The target is enterobactin/ferric enterobactin esterase from Enterobacterales.

Target sequence: MKAIAPFSDRGDRTVVAGQSFGGLSALYAGLHWPERFGCVLSQSGSYWWPHRGGQQEGVLLEKLKAGEVSAEGLRIVLEAGIREPMIMRANQALYAQLHPIKESIFWRQVDGGHDALCWRGGLMQGLIDLWQPLFHDRS

Starting minibinder: HDDDDDEIYLVFIYFDDDGNVKIFPVMPLEEFIEFGKNASDDEIEEFLDEMFDNAVDFSDLGLNPDFNPRPPDFDPDSEEGFRRLLKRIFRALR

Predicted complex (target, then binder):
């Protein structure tokens, strides 16, 4: 298999995917460099970071609420498992912030936890959700 | 525009064993799926070795270096964990 360049200049055709802190990093990339990472697939994203516990929101959610970054133009899939409650709460808070102003966000709750076995099925479904609209017009 | 406007790319972000955020080389989504449908276990291992060997630091993309999260000790993020995930995905595509 041949490797290709580390990114394309077609962000609207690029899905950046990650799990846990990789999910956090994927959304960060989309928010700050949408011309390269316009579609985000985040599984069990650590959106609580850096603030553990329930009283402070994570830094990306704070930036979104303050208008310091914008999800406009992004397509986003968020997924979290029911057996990872701190992760779930952080993802639900993020979804609640994004959903009212963005129709291109998909939310999925899965019967799973924080591990590769649970992420396998969700990653393929997320790619299907994002890939179909990106590859074929929804006519 | 031309045929390149229809191509979709996939990029993975993960954490290495030192806690650094890494990003795989971008790949066409159709090639990723076709590889998974056809690849033997040995071809999967070789592909993953190549991708990990060519992964770059997230900071090398010119993104903000102040954003550098680190997984907690209980977080299963790891290079081995990410490799295992990709192997499961490829085998499921078969």
């Amino acid at each position: 298999m041949k490797a290709i360049a580390p990114f394309s200049d077609r962000g609207d055709r690029t899905v950046v995917a990650g799990q846990s802190f990789g999910g956090l990093s994927a959304l960060y990339a989309g928010l700050h460099w949408p011309e390269r990472f316009g579609c985000v697939l985040s599984q069990s994203g650590s959106y609580w970071w850096p603030h553990r516990g329930g009283q402070q929101e994570g830094v990306l959610l704070e930036k979104l609420k303050a208008g310091e970054v914008s999800a406009e133009g992004l397509r986003i899939v968020l997924e979290a498992g029911i057996r990872e409650p701190m992760i779930m709460r952080a993802n639900q808070a993020l979804y609640a912030q994004l959903h009212p102003i963005k129709e291109s966000i998909f939310w999925r709750q899965v019967d799973g936890g924080h591990d590769a076995l649970c992420w396998r099925g969700g990653l393929m479904q997320g790619l299907i959700d994002l890939w179909q609209p990106l590859f074929h017009d929804r006519s | 525009h031309d045929d390149d406007d229809d191509e979709i790319y996939l990029v993975f972000i993960y954490f290495d064993d030192d806690g650094n955020v890494k990003i795989f080389p971008v790949m066409p989504l159709e090639e990723f799926i076709e590889f998974g449908k056809n690849a033997s276990d040995d071809e999967i291992e070789e592909f993953l070795d190549e991708m990990f060997d060519n992964a770059v630091d997230f900071s090398d993309l010119g993104l903000n270096p102040d954003f550098n999260p680190r997984p907690p000790d209980f977080d299963p993020d790891s290079e081995e964990g990410f490799r295992r995930l990709l192997k499961r995905i490829f085998r499921a595509l078969r």

All structures and changes in binding described here are computed predictions, and none has been confirmed by measurement.

The first round makes L29F+F74Y+D75E in the binder. L29, in the first helix, rests against target W131, while in a long loop D75 lies against target F21 and F74 has no steady partner. The combination is expected to reduce affinity. F29 adds target M124 and L127, Y74 hydrogen-bonds to target R52, and E75 stays on F21. Binder V26 loses target F7, but the contacts do not clearly explain the decline. The starting design remains the current lead.

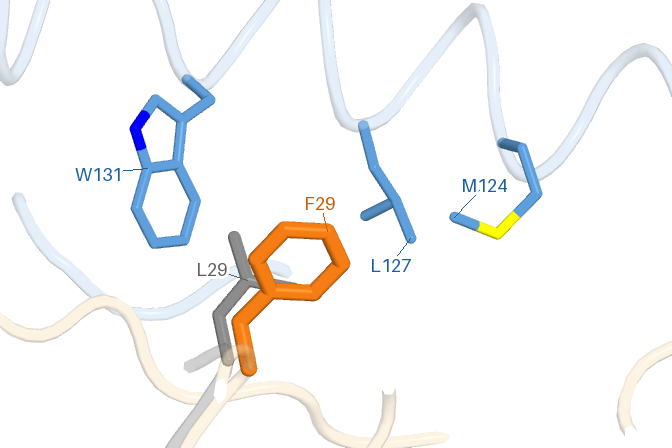
L29F beside target M124, L127 and W131, with the old side chain gray, the new one orange and target residues blue. Only one of the repeated predictions is pictured each time, with dashes for its possible hydrogen bonds; the discussion ignores those that don't recur across predictions.

Next comes D6T+V21T+P25F. Loop residues D6 and P25 graze target F135 and I4/A5, respectively, and V21, in the second strand, brushes target S25. Affinity is expected to fall, and the swaps are dropped. T6 meets target R138, T21 changes little, and F25 settles on target F7. Neighboring binder V26 loses F7, so the new ring may merely displace an existing contact. The hydrogen bond from binder D77 to target S20 also disappears.

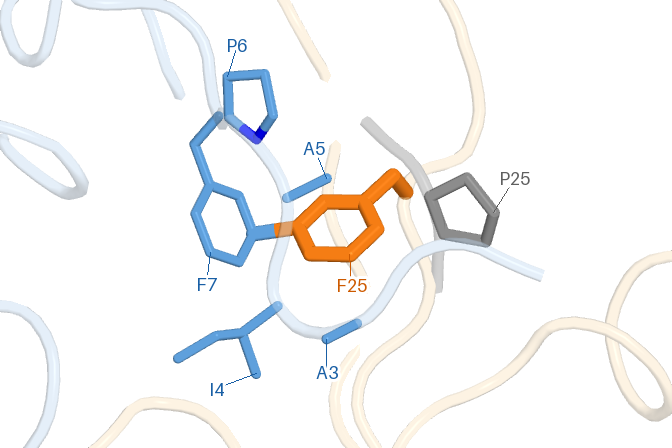
P25F with target residues A3 through F7.

In L10R+L61F+P76I, the first strand's L10 starts out against target V15, and loop residues L61 and P76 against target F7 and H114. This set is expected to reduce affinity sharply and is discarded. No reliable bound arrangement emerges, so new contacts cannot be read. A charged arginine facing nonpolar V15 is one plausible cause.

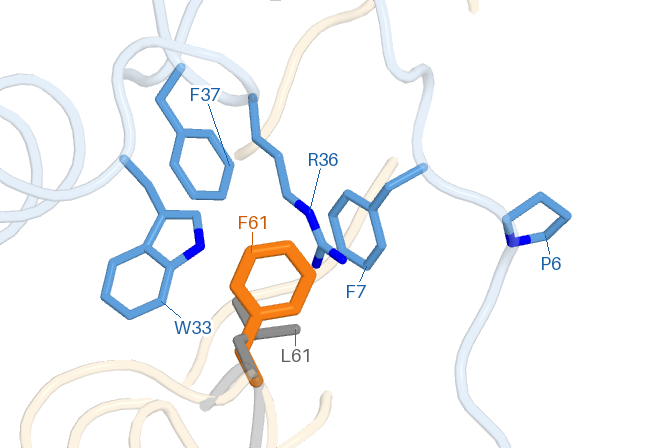
L61F with target P6, F7, W33, R36 and F37.

V11T+I13A alters the first strand, whose backbone pairs with a target strand. V11 bonds to the backbone of target V15 and A17 and touches V16, while I13 bonds to A17 and presses on target V16, S25 and A26. The pair is expected to enhance affinity and becomes the current lead. The backbone bonds survive, and A13 gives up V16 but keeps S25 and A26. Binder F58 now reaches S25, and binder L63 reaches target A29 and H32, although a few contacts elsewhere lapse. A smaller side chain may let the target helix settle closer, but the two swaps cannot be credited separately.

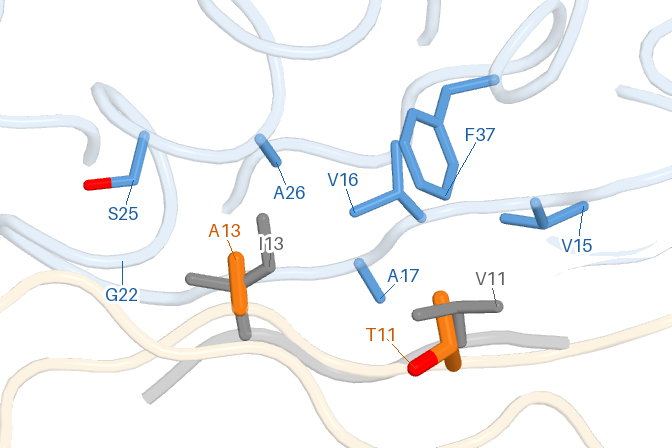
I13A and V11T with target V15, V16, A17, S25 and A26.

The following round tries A13N+L85N+A92G. A13 sits against target S25 and A26. In the third helix, L85 contacts target Q19, A116 and W119, and A92 skims target R120. Expected affinity drops, so the lead stands. N13 gains a hydrogen bond to S25 and N85 one to Q19, but N85 loses A116 and binder F58 leaves target Y28. The new bonds may not repay the cost of taking amides out of water, and glycine may loosen the helix.

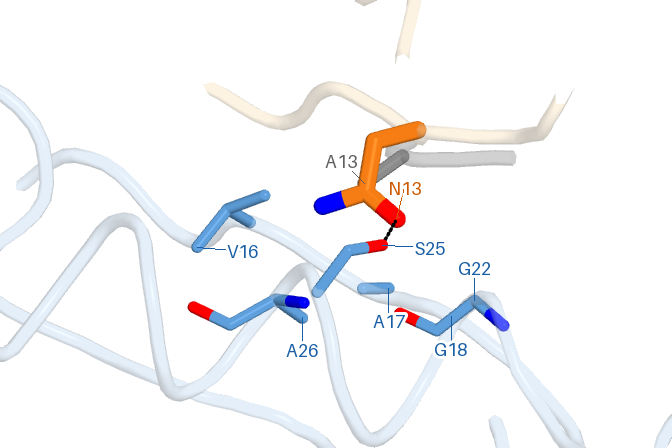
A13N with target A17, S25 and A26.

L10Q+L61V+D77N replaces L10, on target V15, and L61, now nestled among target F7, W33 and F37. D77 hydrogen-bonds to target S20 and the backbone of F21, and also lies against F21. The swaps are expected to reduce affinity greatly and are not kept. Q10 only grazes its neighbors, V61 retains just F7, and N77 loses the backbone bond. Both polar replacements of L10 accompany large declines, suggesting a need for a nonpolar side chain, though both also coincide with swaps at position 61.

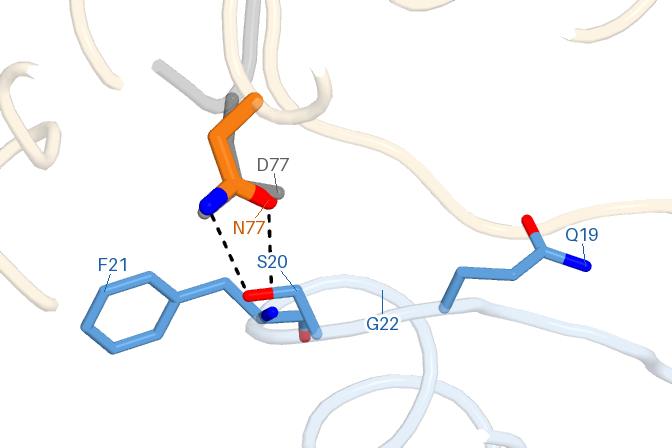
D77N with target Q19, S20, F21 and G22.

With A13I+V26T+N68D, isoleucine returns in place of the alanine facing target S25 and A26. Loop residue V26 covers target P6 and F7, and N68 just reaches target W49. This variant is expected to bind less tightly and is set aside. T26 hydrogen-bonds to the P6 backbone, and D68 remains peripheral. I13 regains target V16, while binder F58 loses S25 again. That reversal fits the idea that bulk at position 13 keeps the loop off the target helix, without proving it.

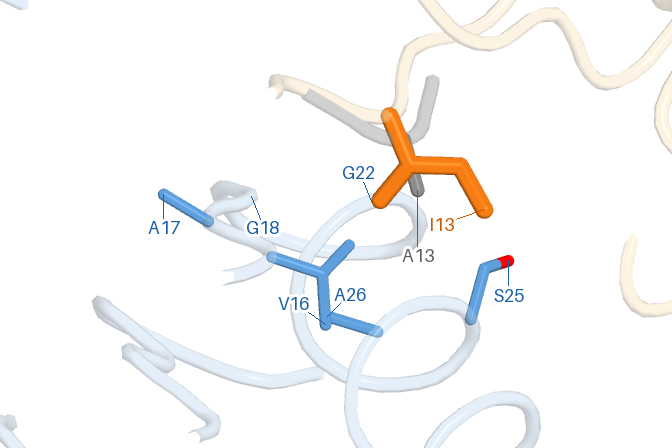
A13I with target V16, A17, S25 and A26.

T11W+F12Y+M27D again involves the paired strand. T11 touches target V16, F12 lies against target A17 and L123, and loop residue M27 has no lasting target contact. A large reduction in affinity is expected, leaving the lead unchanged. W11 keeps the backbone bonds and spreads onto target F7, T14 and F37, whereas Y12 loses L123 and D27 finds no partner. The indole may crowd the site, and the tyrosine hydroxyl may be unwelcome beside a leucine.

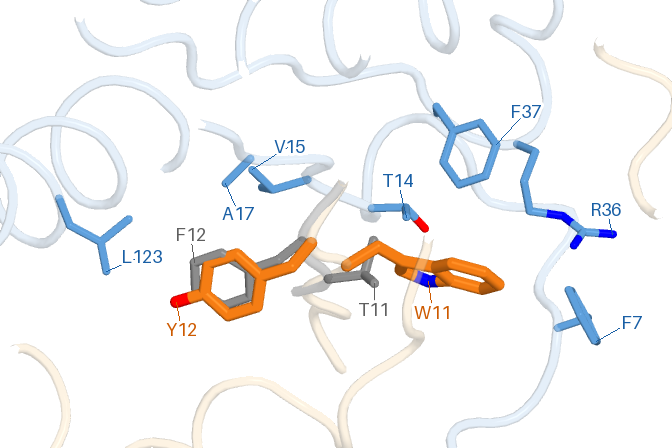
T11W and F12Y with target F7, T14, A17, F37 and L123.

Two loop positions change in F24H+N64D. F24 makes no steady target contact, and N64 bonds through its backbone to target Y28. The pair is expected to reduce affinity and is not adopted. H24 brushes target F7, and D64 keeps the Y28 bond while adding a salt bridge to target K63. Binder L63, however, loses target A29 and W33, and an exposed charge pair may be poor compensation for that packing.

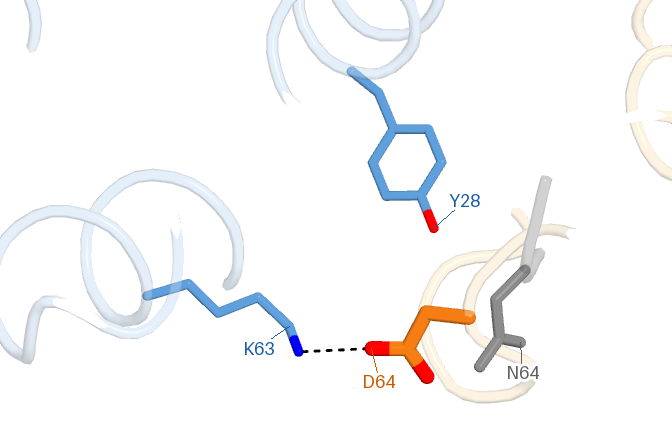
N64D with target Y28 and K63.

F58L+F74S removes two loop aromatics, F58 from against target S25, Y28 and A29, and F74 from the fringe of target H114. Affinity is expected to stay about the same, and the lead is retained. L58 holds only Y28, while S74 skims target S20 and H114. Neither ring appears essential, perhaps because leucine still supplies a nonpolar surface at position 58.

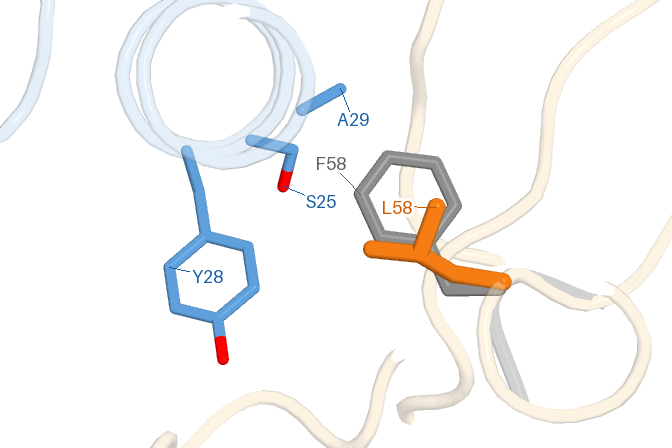
F58L with target S25, Y28 and A29.

In N54L+L93Y, the second helix's N54 has no steady target partner, and the third helix's L93 touches target M124. No appreciable change in affinity is expected, so neither swap is carried forward. L54 finds no partner either, and Y93 still meets M124. The larger ring seems to add nothing useful.

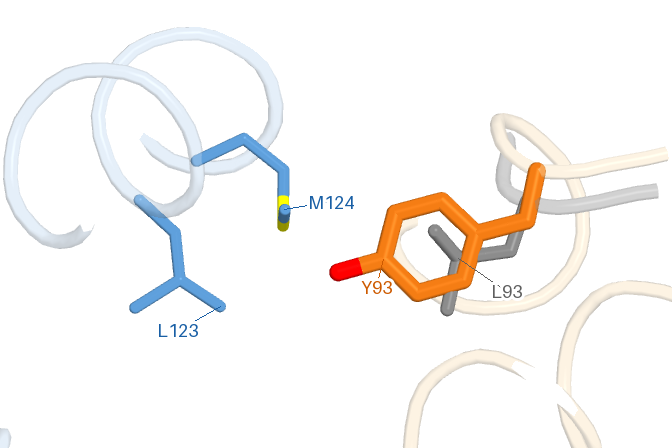
L93Y with target L123 and M124.

The next round is L61M+P72L, in which L61 starts among target F7, W33 and F37, and P72 has no consistent target contact. Expected affinity is essentially unchanged, and the lead stays. The binder shifts, however, with M61 touching target Y28 and bonding to it through the backbone, while L72 remains free. Binder F58 loses target S25, Y28 and A29, but binder T11 gains target F37 and binder F15 and V21 gain S25. These exchanges may roughly cancel.

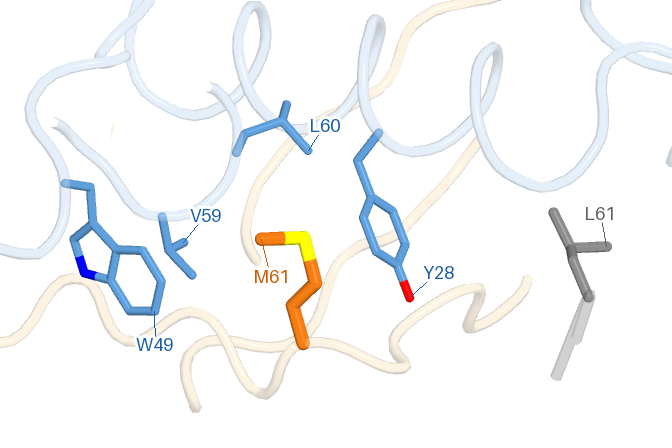
L61M with target Y28, W49, V59 and L60, the old binder overlaid on the new pose.

D6W+E7Q edits the loop before the first strand, where both acids graze target R13 and D6 also grazes target F135. The swaps are expected to leave affinity much as it is and are passed over. W6 lies against R13, and Q7 still only brushes it. These outlying charges apparently contribute little.

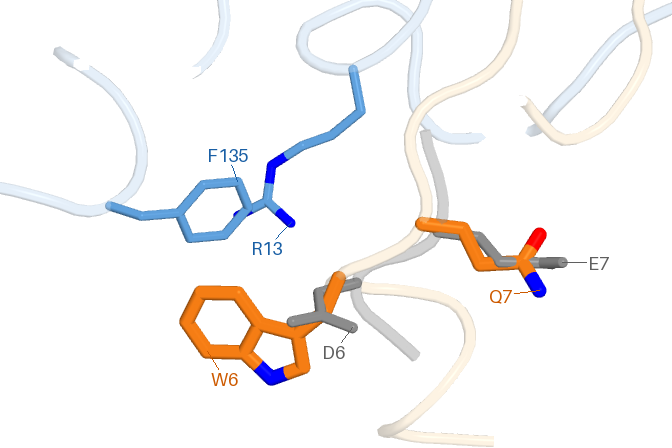
D6W and E7Q with target R13 and F135.

For F15I+I23T+F74L, the old contacts are first-strand F15 with target F21, second-strand I23 with target F37, and a faint one between F74 and target H114. Similar affinity is expected, and the lead holds. I15 keeps F21, while T23 and L74 have no steady partners. Binder T11 picks up F37, possibly offsetting the loss at position 23.

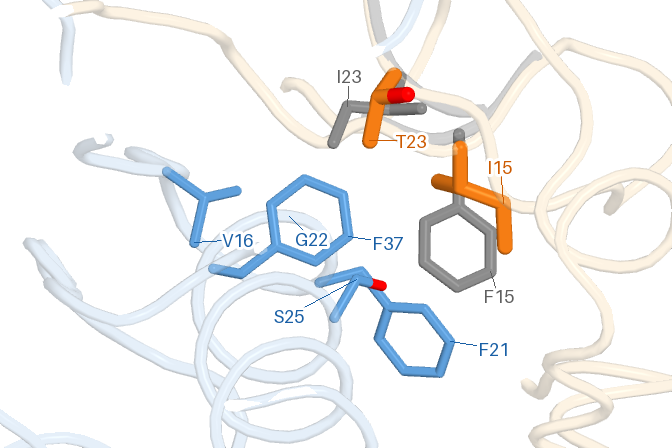
F15I and I23T with target F21 and F37.

N64Q+R88L changes N64, backbone-bonded to target Y28, and the third helix's R88, which skirts target A116, L117 and R120. The expected effect on affinity is negligible, and the swaps are left behind. Q64 preserves the bond, which needs no particular side chain, and L88 leans on R120. Removing a positive charge near that arginine brings no evident benefit here.

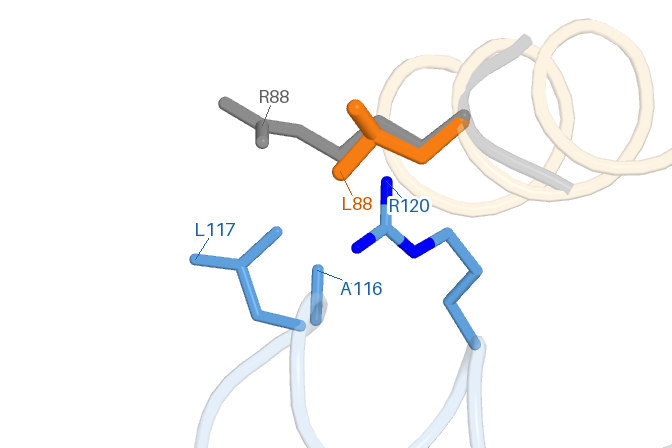
R88L with target A116, L117 and R120.

Both swaps in E31D+A92E lie in helices, with E31 glancing off target K2 and A92 off target R120. Affinity is expected to hold steady, so the lead is unchanged. D31 remains marginal, while E92 lies along R120 and forms a salt bridge with it. Competition from water may limit that gain, and binder N64 also loses its bond to target Y28.

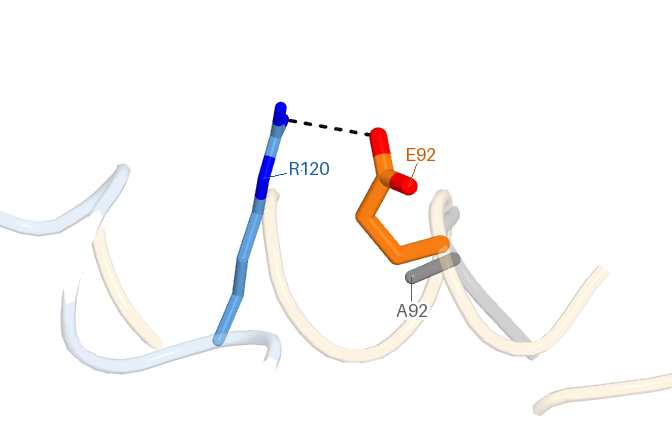
A92E with target R120.

Y9I+F24I+P69Q follows. First-strand Y9 touches target S8, R10 and T14 and pairs with the backbone of target R13 and V15. F24 has no steady partner, and loop residue P69 rests on target F21. Together the swaps are expected to reduce affinity, and they are dropped. I9 keeps the pairing but packs only against T14, Q69 leaves F21, and I24 stays unengaged. Lost packing is a likely cause. Both replacements of F24 also accompany declines, so it might support the binder's own fold.

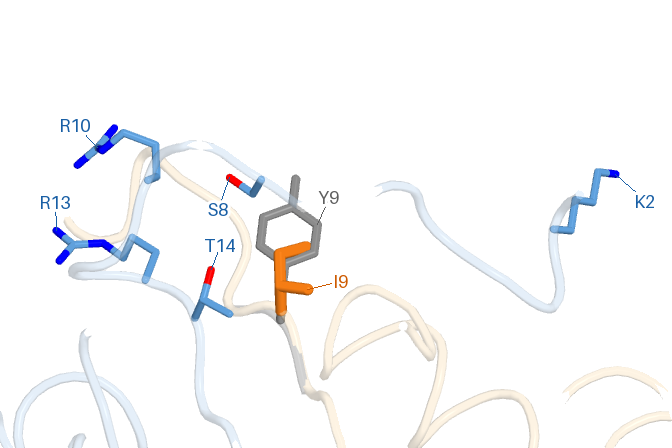
Y9I with target S8, R10, R13 and T14.

In D6N+P69I+D77S, D6 grazes target R13 and F135, P69 sits on target F21, and D77 touches F21 while hydrogen-bonding to its backbone and to target S20. This combination is expected to enhance affinity and becomes the current lead. N6 remains peripheral, but I69 spans target F21 and W49. S77 keeps the F21 contact without the hydrogen bonds, while binder D75 takes over the bond to S20 and binder P71 meets F21. Better nonpolar coverage of these aromatics may explain the gain, though no swap is tested alone.

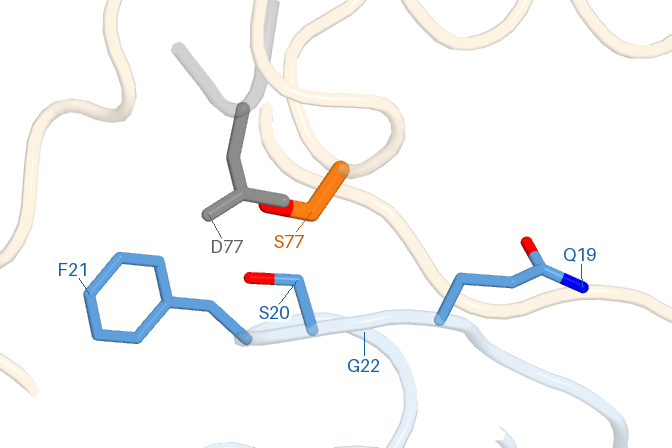
D77S with target Q19, S20, F21 and G22.

The best design overall carries D6N+V11T+I13A+P69I+D77S and is expected to bind far more tightly than the start, with a confidently modelled interface.

Final sequence: HDDDDNEIYLTFAYFDDDGNVKIFPVMPLEEFIEFGKNASDDEIEEFLDEMFDNAVDFSDLGLNPDFNIRPPDFDPSSEEGFRRLLKRIFRALR

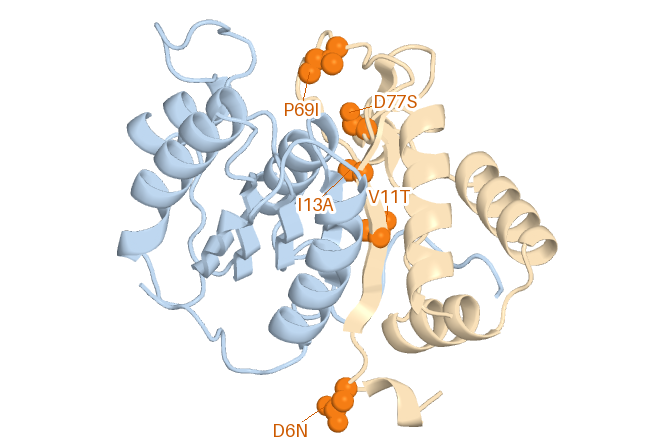
The whole final complex, with the target pale blue, the binder pale orange and side chains that differ from the start as orange spheres.

The predictions favor a binder whose residues 9, 11 and 13 pair backbone to backbone with target R13, V15 and A17. Along that strand they favor tyrosine at 9, leucine at 10 against target V15, a compact side chain at 11, phenylalanine at 12 against target L123, and a small one at 13 facing target S25. Polar residues at 10, and tryptophan at 11 paired with tyrosine at 12, appear in the variants with the largest predicted losses.

Around the strand, the modelled interface is mostly nonpolar. Binder V26 and L61 cover target F7, binder F58, L63 and F67 meet target Y28, binder I69 spans target F21 and W49, and binder L85, I89 and L93 line target W119, L123 and M124. The predictions favor keeping these contacts hydrophobic, with some freedom of shape at 58, 61 and 93. They give no support to trading that packing for extra hydrogen bonds or salt bridges, or to adding bulk at the rim. Because the swaps come in groups, each of these preferences remains an inference.